# A nanobody walk-through: fitting a binder to a BrnT family toxin

The target is a BrnT family toxin from Hyphomicrobiales, and the chain used here may be only one domain of it. BrnT proteins are the toxin halves of bacterial toxin-antitoxin pairs. The binder is a nanobody, a single antibody domain that reaches its target mostly through three loops, CDR1, CDR2 and CDR3. Every structure and outcome below was computed by a prediction model, and none has been tested at the bench.

Target sequence: MAQRRRRTSRSTALAFETAARVFADPFVLIEQDRIEGGEQRWQALGSVDGLAILLVAHTVYEVIRIISARKADPRERRRYEEEL

Starting nanobody sequence: QVQLQESGGGLVMTGGSLRLSCAVSGRTSYLSGSAWFRQAPGKEREFVSGMSYSDGSTYSADSVKDRFTISRDKTKNTVYLQMNSLKPEDTAVYYCAAKRNPFLEDYSDPSNYAYWGQGTQVTVSS

Computed backbone of the complex, before any changes:
């Protein structure tokens, strides 16, 4: 499965490697966020290895470009679990 | 939060046709595609045909691509498999599957599907 991570202004490759695994979650939730600078931003709420749930901000042109990633807060985690 | 229920299986003669239905209920707005898989006794589950909801593209295994057509009625939340020119080797339990993650682009990989039905038996006799 072709999912390419592209570094733009971020320095930590390990954090983005972990964040990219969210896009392998069959139960990922993808929602529109906002348009910023003419670019549609999305949020992916997904699980990594069944242990951590992450919120990953990203864009999509021909490939996914990760903007940021953090652990889901309790409300986001509950939303993910309710949509399983 | 999504349930799939197949129907329409049965016994049919070689050369005949069947249409399988997969009723999809629950939180369907997050789904990005669907597929049919089948499993004959003693064999691995294999991909039959799949469909992307975003652009309507379809994908089929070579063994069925001229004979089987996947389609969807979005208003009824139902996915179909039209099976024509059936052969004894098409005998199997047919499973409907639904995917959420649009970035898992290999429709033939069963691990990419979040939800599965219970299956419906198709038996093609000589």
């Amino acid at each position: 499965m072709a999912q390419r991570r592209r570094r733009t202004s971020r320095s930590t490759a390990l954090a983005f490697e972990t964040a990219a695994r969210v896009f392998a979650d069959p139960f990922v939730l993808i929602e529109q966020d906002r348009i910023e600078g003419g670019e549609q931003r999305w949020q992916a709420l997904g699980s990594v290895d069944g242990l951590a749930i992450l919120l990953v901000a990203h864009t999509v042109y021909e490939v996914i470009r990760i903007i940021s990633a953090r652990k889901a807060d309790p409300r986001e985690r509950r939303r993910y679990e309710e949509e399983l | 939060q999504v349930q799939l229920q197949e129907s329409g299986g049965g016994l049919v003669m070689t050369g005949g046709s069947l249409r399988l239905s997969c009723a999809v209920s629950g939180r369907t707005s997050y789904l990005s595609g669907s597929a049919w898989f089948r499993q004959a006794p003693g064999k691995e589950r294999e991909f039959v045909s799949g469909m992307s909801y975003s652009d309507g593209s379809t994908y089929s295994a070579d063994s069925v691509k001229d004979r089987f057509t996947i389609s969807r009625d979005k208003t009824k939340n139902t996915v179909y498999l039209q099976m024509n020119s059936l052969k004894p080797e098409d005998t199997a339990v047919y499973y409907c599957a639904a995917k959420r993650n649009p970035f898992l682009e290999d429709y033939s990989d069963p691990s990419n599907y979040a939800y599965w039905g219970q299956g419906t038996q198709v038996t093609v006799s000589s």

Residues are counted straight along each chain, not by an antibody numbering scheme. The site on the target has two characters. One part is greasy: Phe23, Ile30, Val60 and Ile64 line a patch with His58 beside them, and the loop from Asp25 to Val28 runs along its edge. The other part is acidic, with Glu31, Glu82 and Glu83 close to Leu84 at the chain's end. In the starting model, CDR3 covered the greasy part while CDR1 and the nanobody's first residue, Gln1, met the acidic part.

Each design below was compared with the parent, meaning the best design so far.

## 1. Ser57→Arg

Ser57 sits in CDR2. In the parent it had no lasting contact with the target, so this swap placed a long, positively charged side chain where a small polar one had been.

Once Ser57→Arg was introduced, the predicted interaction persisted essentially unaltered, and the parent was kept. Arg57 found no steady partner on the target either. A side chain that reaches nothing probably has little influence on binding.

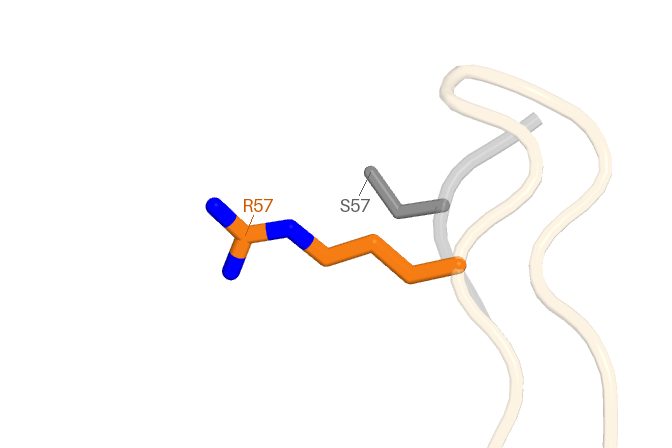
Close-up of Ser57→Arg, with the old side chain in gray and the new one in orange; no target residue, which would be blue, is close enough to be drawn. Throughout, dashed lines are the polar contacts of just the one model drawn; some don't hold up in repeat predictions, and the text doesn't count them.

## 2. Arg27→Lys

Arg27, in CDR1, formed a salt bridge with the target's Glu83. The swap exchanged one positively charged side chain for another.

With Arg27→Lys in the binder, binding was predicted to stay about the same, so the parent did not change. Lys27 kept the salt bridge and also lay against Glu83. The likely reason is that the positive charge was preserved opposite an acidic residue.

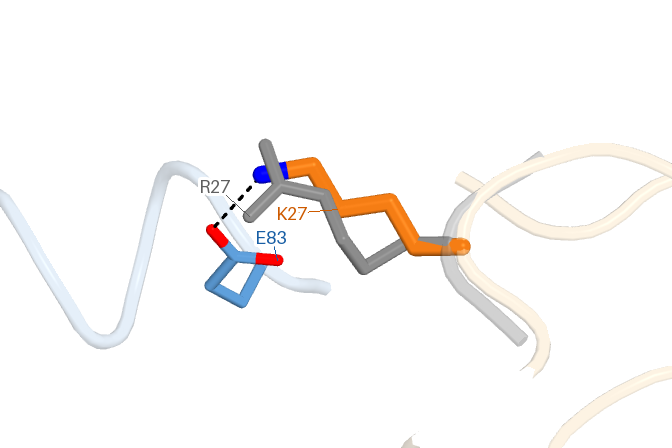
Close-up of Arg27→Lys beside the target's Glu83.

## 3. Arg100→Asp

Arg100 is near the start of the contacting stretch of CDR3. Its side chain hydrogen-bonded to the target's backbone at Phe27 and Glu83 and rested against Phe27. The swap replaced it with a shorter side chain of opposite charge.

All told, the Arg100→Asp variant was predicted to bind the target much more weakly, and the parent stayed. The model settled on no reliable placement for this design, so there were no new contacts to read. A plausible cause is repulsion between the new negative charge and nearby Glu83.

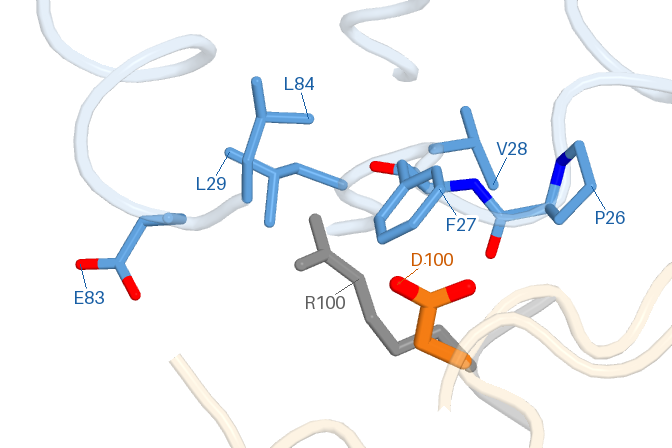
Close-up of Arg100→Asp, laid onto the parent's pose, with the target's Pro26, Phe27, Val28, Leu29, Glu83 and Leu84.

## 4. Tyr30→Asn

Tyr30, in CDR1, leaned on the target's Leu29 and hydrogen-bonded to Glu31. The swap put a small polar side chain in place of a large aromatic one.

Benchmarked against the parent, the Tyr30→Asn variant ranked about equal in predicted binding, and the parent was retained. Asn30 only grazed Leu29. Elsewhere, the binder's Arg100 came to rest against Leu29, while its Tyr115 lost touch with Leu84. The gain at Arg100 may have helped offset what Tyr30 gave up.

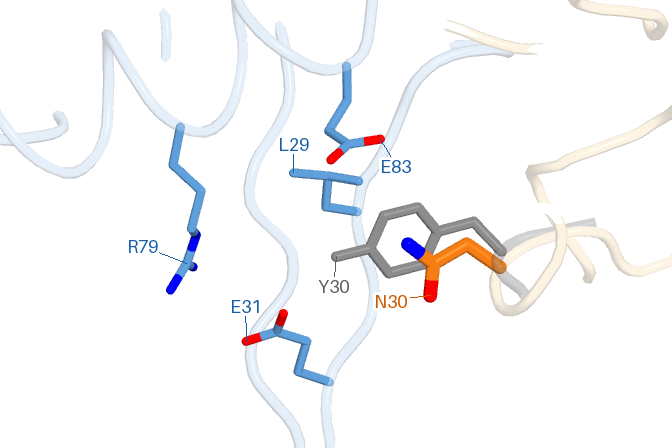
Close-up of Tyr30→Asn with the target's Leu29, Glu31, Arg79 and Glu83.

## 5. Arg27→Ser, Tyr30→Lys and Tyr115→Trp

This design carried three swaps. Arg27 made the salt bridge to Glu83, and Tyr30 touched Leu29 and Glu31. Tyr115, late in CDR3, lay against Phe27 and Leu84 and hydrogen-bonded through its side chain to the backbone of Glu83.

Computed for the trio was weaker binding to the target, by a plain margin, and the parent stayed in place. No dependable arrangement emerged at the interface. Ser27 cannot supply the positive charge that Lys27 had kept, which may have contributed, but the three swaps were never separated and none can be singled out.

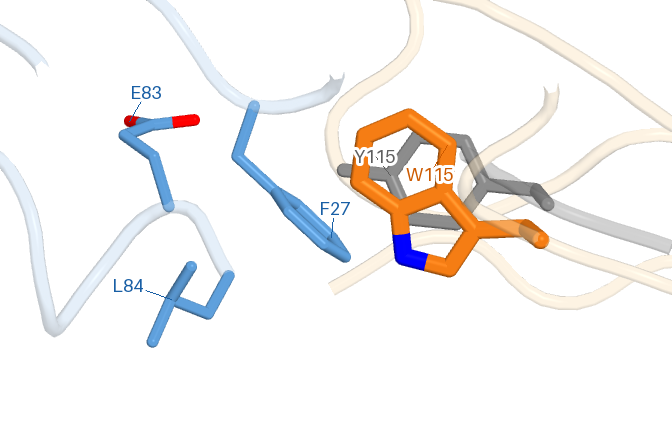
Close-up of Tyr115→Trp from this design, with the target's Phe27, Glu83 and Leu84.

## 6. Tyr30→Gln, Arg100→Thr and Asn101→Thr

Again three positions changed together. Tyr30 and Arg100 had the contacts already described. Asn101, in CDR3, hydrogen-bonded through its side chain to the target's backbone at Phe23 and Asp25, and sat against Pro26 and Val28.

The triple variant was expected to bind the target far less tightly than the parent, which therefore went forward unchanged. The model gave no trustworthy placement. Thr101 is shorter than asparagine and lacks its amide, so the bonds to the target's loop may have been lost, though the blame cannot be divided among the three swaps.

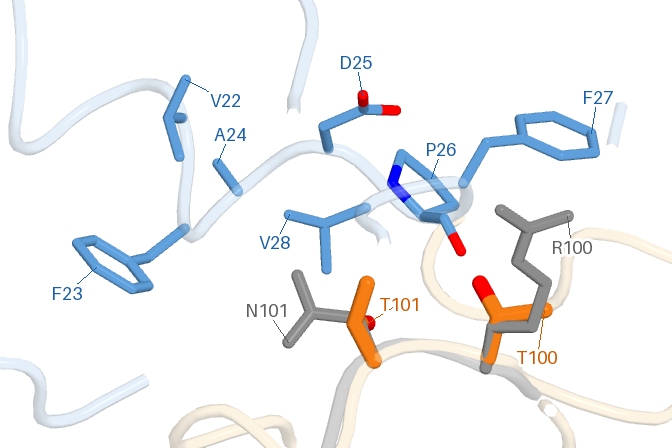
Close-up of Asn101→Thr and Arg100→Thr, laid onto the parent's pose, with the target's Val22, Phe23, Ala24, Asp25, Pro26, Phe27 and Val28.

## 7. Arg100→Pro, Asn101→Trp and Tyr115→Ser

All three swaps fell in CDR3, at residues that together held the target's Phe23 to Val28 stretch and the backbone of Glu83. They brought in a rigid proline, a bulky tryptophan and a small serine.

Once these swaps were introduced, the predicted interaction weakened severely, and the parent was kept. Once more, the model could not place the binder with any assurance. The set removed several polar and aromatic contacts at once, which probably mattered, but the design cannot show which loss counted most.

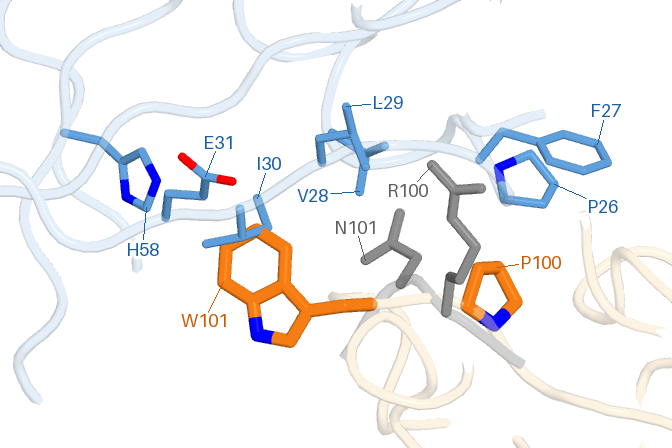
Close-up of Asn101→Trp and Arg100→Pro, laid onto the parent's pose, with the target's Pro26, Phe27, Val28, Leu29, Ile30, Glu31 and His58.

## 8. Phe103→Tyr, Ser111→Thr and Asn112→Ser

Phe103, in the middle of CDR3, was buried against the target's Phe23, Ile30, Val60 and Ile64. Ser111 and Asn112, farther along the loop, made only slight contact with Pro26. The first swap added a hydroxyl to an aromatic ring; the other two were modest changes among polar residues.

With all three in the binder, binding to the target was predicted to improve plainly, and this design became the new parent. Tyr103 kept every greasy contact of Phe103 and added contact and a hydrogen bond with His58. Thr111 and Ser112 still only skimmed Pro26. The new bond is the likeliest source of the gain, although the swaps were not tested singly.

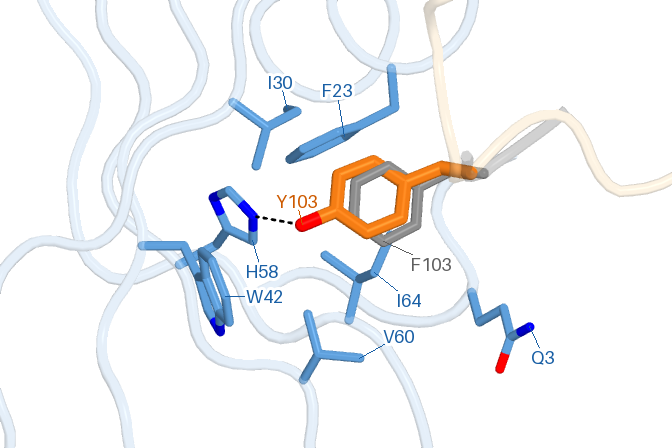
Close-up of Phe103→Tyr with the target's Gln3, Phe23, Ile30, Trp42, His58, Val60 and Ile64.

## 9. Tyr30→Phe

In the new parent, Tyr30 lay against Leu29 and Glu83, with no hydrogen bond to Glu31 in the model. The swap removed only the ring's hydroxyl.

All told, the Tyr30→Phe variant was predicted to bind the target no differently, and the parent carried on. Phe30 still rested against Glu83 but no longer against Leu29. Since the hydroxyl had no bonding partner in this parent, there was probably little to lose by removing it.

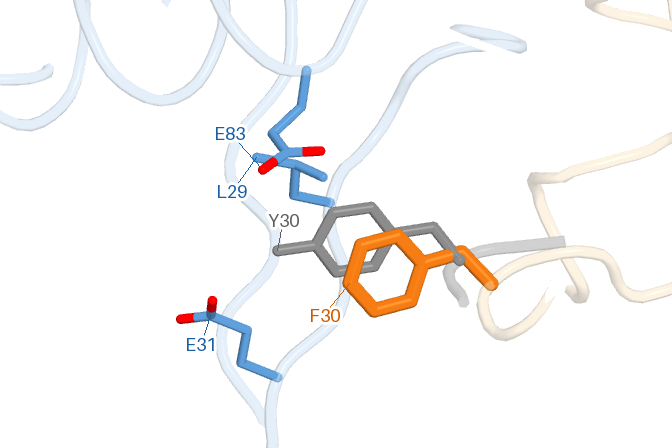
Close-up of Tyr30→Phe with the target's Leu29, Glu31 and Glu83.

## 10. Tyr103→Glu

Tyr103 filled the patch formed by Phe23, Ile30, Val60 and Ile64, and hydrogen-bonded to His58. The swap exchanged its aromatic ring for a negatively charged chain.

Benchmarked against the parent, the Tyr103→Glu variant ranked far lower for predicted binding, so the parent remained. No reliable pose came out. Burying a charge among greasy residues is costly, and that probably explains the drop.

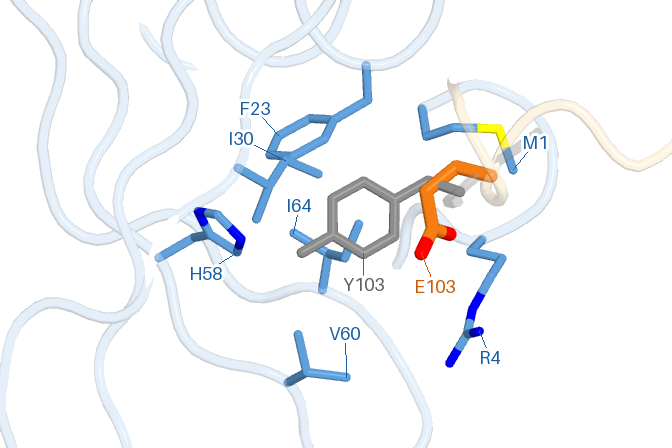
Close-up of Tyr103→Glu with the target's Met1, Arg4, Phe23, Ile30, His58, Val60 and Ile64.

## 11. Arg100→Gln

Arg100 now hydrogen-bonded to the target's backbone at Phe27, Val28 and Glu83 while lying against Phe27. The swap gave a shorter side chain that is polar but uncharged.

Computed for Arg100→Gln was tighter binding to the target, by a plain margin, and it became the parent. Gln100 kept the bonds to the backbone of Phe27 and Val28 and lost the one to Glu83. Tyr30 regained its hydrogen bond to Glu31, while Tyr115 let go of Leu84. Evidently the positive charge was not needed here, and the recovered Tyr30 contact may have helped.

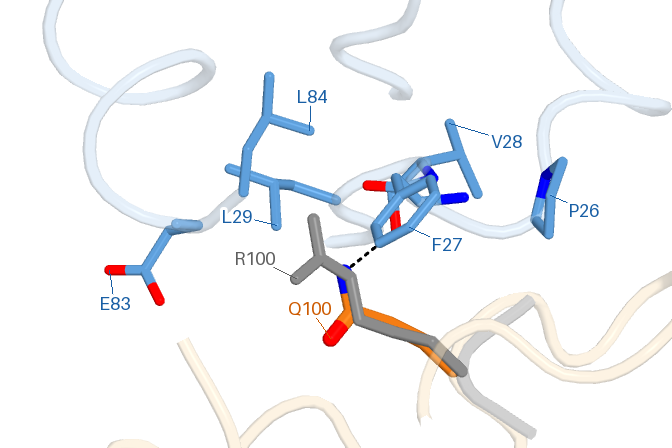
Close-up of Arg100→Gln with the target's Pro26, Phe27, Val28, Leu29, Glu83 and Leu84.

## 12. Ala114→Tyr

Ala114, near the end of CDR3, sat snugly against the target's Pro26 and Phe27. The swap put a large aromatic side chain in that space.

The Ala114→Tyr variant was expected to bind the target less tightly than the parent, which was kept. Tyr114 touched Phe27 but not Pro26. Nearby, the binder's Leu104 lost Pro26, and Tyr115 lost its bond to the backbone of Glu83. The extra bulk probably pushed these neighbors out of place.

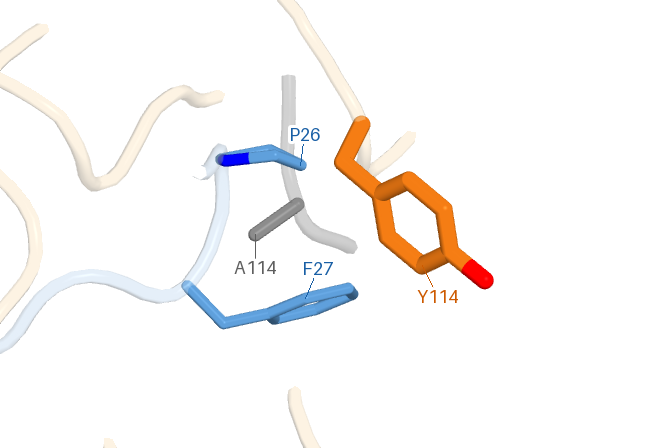
Close-up of Ala114→Tyr with the target's Pro26 and Phe27.

## 13. Pro102→Leu

Pro102, in CDR3, rested against the target's Ile30. The swap exchanged a compact, rigid residue for a more flexible greasy one.

Once Pro102→Leu was introduced, the predicted interaction weakened, and the parent stayed. Leu102 made only glancing contact with Ile30. Greasiness alone was evidently not enough; the poorer fit against Ile30 is the likely reason.

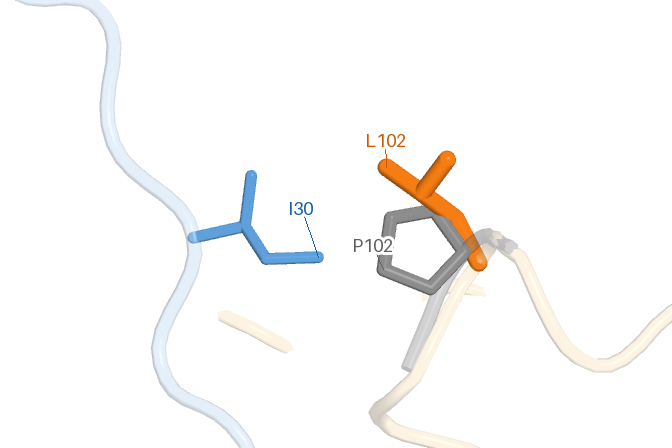
Close-up of Pro102→Leu with the target's Ile30.

## 14. Gln100→Val

Gln100 held the backbone of Phe27 and Val28 through hydrogen bonds. The swap replaced it with a small greasy side chain that can form none.

With Gln100→Val in the binder, binding to the target was predicted to improve plainly, and this design became the parent. Val100 had only light contact with Pro26, Phe27, Val28 and Leu29, and Ala114 lost Pro26, so the contacts alone do not explain the gain. One possibility is that a small greasy residue suits these surroundings better than a polar one that must be buried.

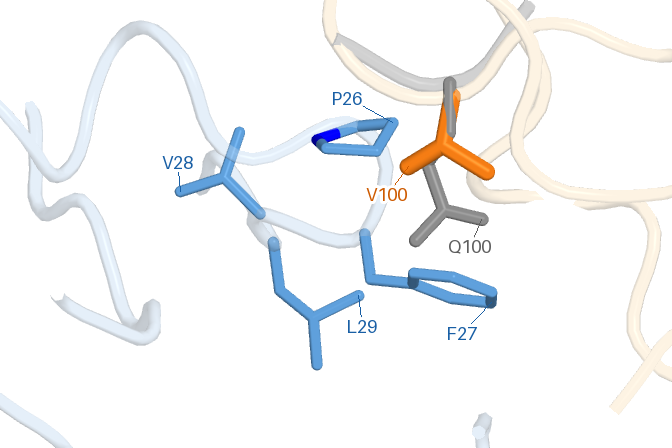
Close-up of Gln100→Val with the target's Pro26, Phe27, Val28 and Leu29.

## 15. Ser34→Ala, Ser52→Asp and Pro110→Gln

These swaps were spread over CDR1, CDR2 and CDR3. None of the three original residues had a steady contact with the target.

All told, the triple variant was predicted to bind the target no differently, and the parent was retained. The new residues made no lasting contact either, which fits the flat result.

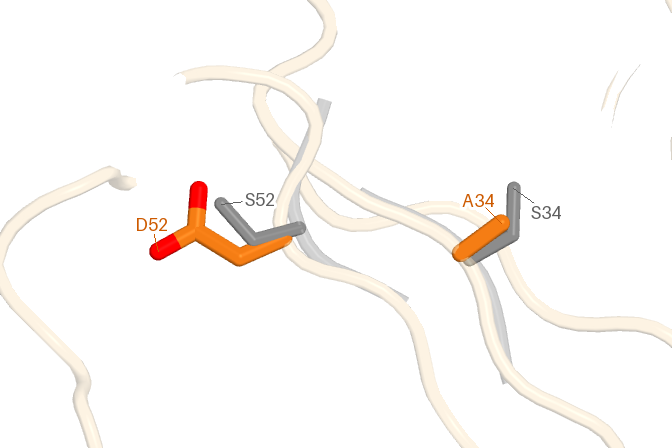
Close-up of Ser34→Ala and Ser52→Asp; no target residue is close enough to be drawn.

## 16. Pro102→Arg, Leu104→Gly and Thr111→Ser

Pro102 rested on Ile30, Leu104 nestled against Ala24 and Pro26, and Thr111 skimmed Pro26. The swaps brought in a long charged side chain, removed a greasy one and trimmed a small one.

Benchmarked against the parent, this variant ranked far lower for predicted binding, and the parent held its place. The model found no dependable pose. Loss of greasy contact at positions 102 and 104 is a reasonable suspicion, but the swaps were not separated.

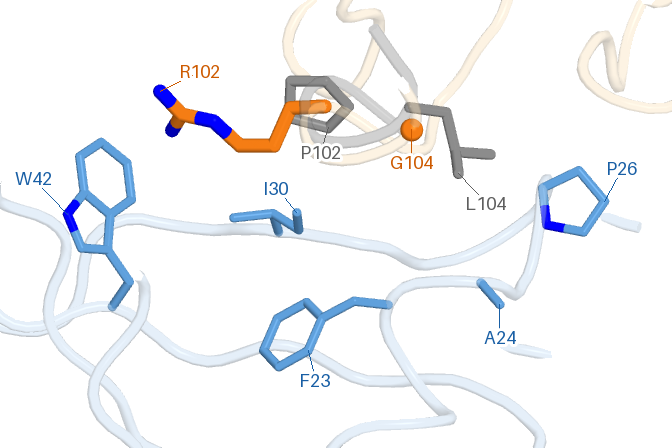
Close-up of Pro102→Arg and Leu104→Gly with the target's Phe23, Ala24, Pro26, Ile30 and Trp42.

## 17. Val100→Trp

Val100 lightly touched the stretch from Pro26 to Leu29. The swap kept a largely greasy character but greatly increased the size.

Computed for Val100→Trp was far weaker binding to the target, and the parent was not replaced. Trp100 actually gained contacts, with Phe27, Leu29 and Glu83, plus a hydrogen bond to the backbone of Val28. Yet Tyr30 lost its contacts with Leu29 and Glu31. The large ring system probably crowded CDR1 away.

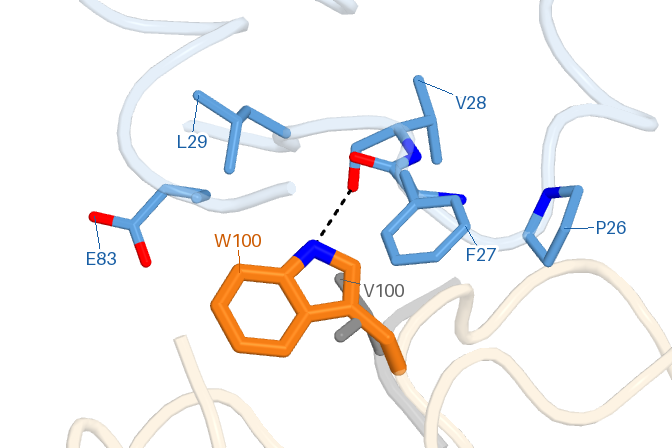
Close-up of Val100→Trp with the target's Pro26, Phe27, Val28, Leu29 and Glu83.

## The final design

The best design overall was the one from section 14. It differs from the start by Arg100→Val, Phe103→Tyr, Ser111→Thr and Asn112→Ser, and its predicted binding is far better than the starting design's.

Final nanobody sequence: QVQLQESGGGLVMTGGSLRLSCAVSGRTSYLSGSAWFRQAPGKEREFVSGMSYSDGSTYSADSVKDRFTISRDKTKNTVYLQMNSLKPEDTAVYYCAAKVNPYLEDYSDPTSYAYWGQGTQVTVSS

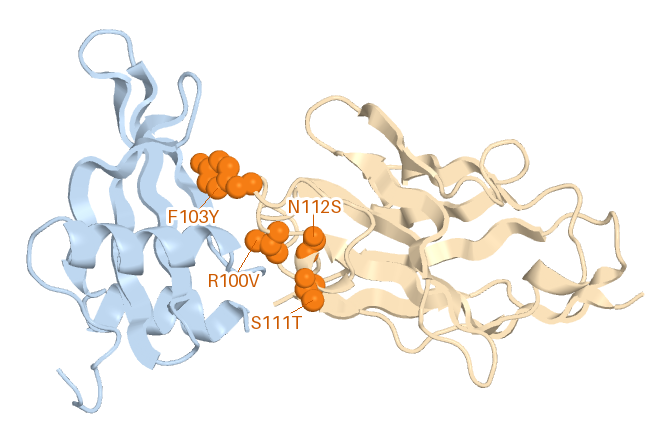
The whole final complex, with the target in pale blue, the binder in pale orange and the side chains that differ from the start as orange spheres.

## What this target wants from a binder

The predictions favor an aromatic residue at binder position 103, set into the patch of Phe23, Ile30, Val60 and Ile64. Tyrosine can also bond to His58 and came with a gain, though two other swaps accompanied it. A negative charge there should be avoided.

Position 100 favors a small, uncharged side chain facing Phe27 and its neighbors. Valine was predicted to do better than glutamine, and glutamine better than arginine, while aspartate and bulky tryptophan both fell far behind.

Around it, compactness pays. Proline at 102 was favored over leucine against Ile30, and alanine at 114 over tyrosine beside Phe27. Leu104 and Asn101 fill and bond to the Phe23 to Val28 stretch in the final model, but they changed only in company, so their individual worth is likely rather than shown. The same doubt covers Tyr115.

Toward the acidic edge, a positive charge at position 27 suits Glu83, and arginine and lysine served equally. Position 30 is more forgiving: tyrosine, asparagine and phenylalanine came out about level when swapped alone. Gln1 also meets Glu83 and Leu84, but it was never varied.

Finally, changes at positions that do not reach the target, such as 57, made little predicted difference. The predictions favor spending effort on the CDR3 contacts, keeping charge out of the greasy patch and bulk out of the tight spots.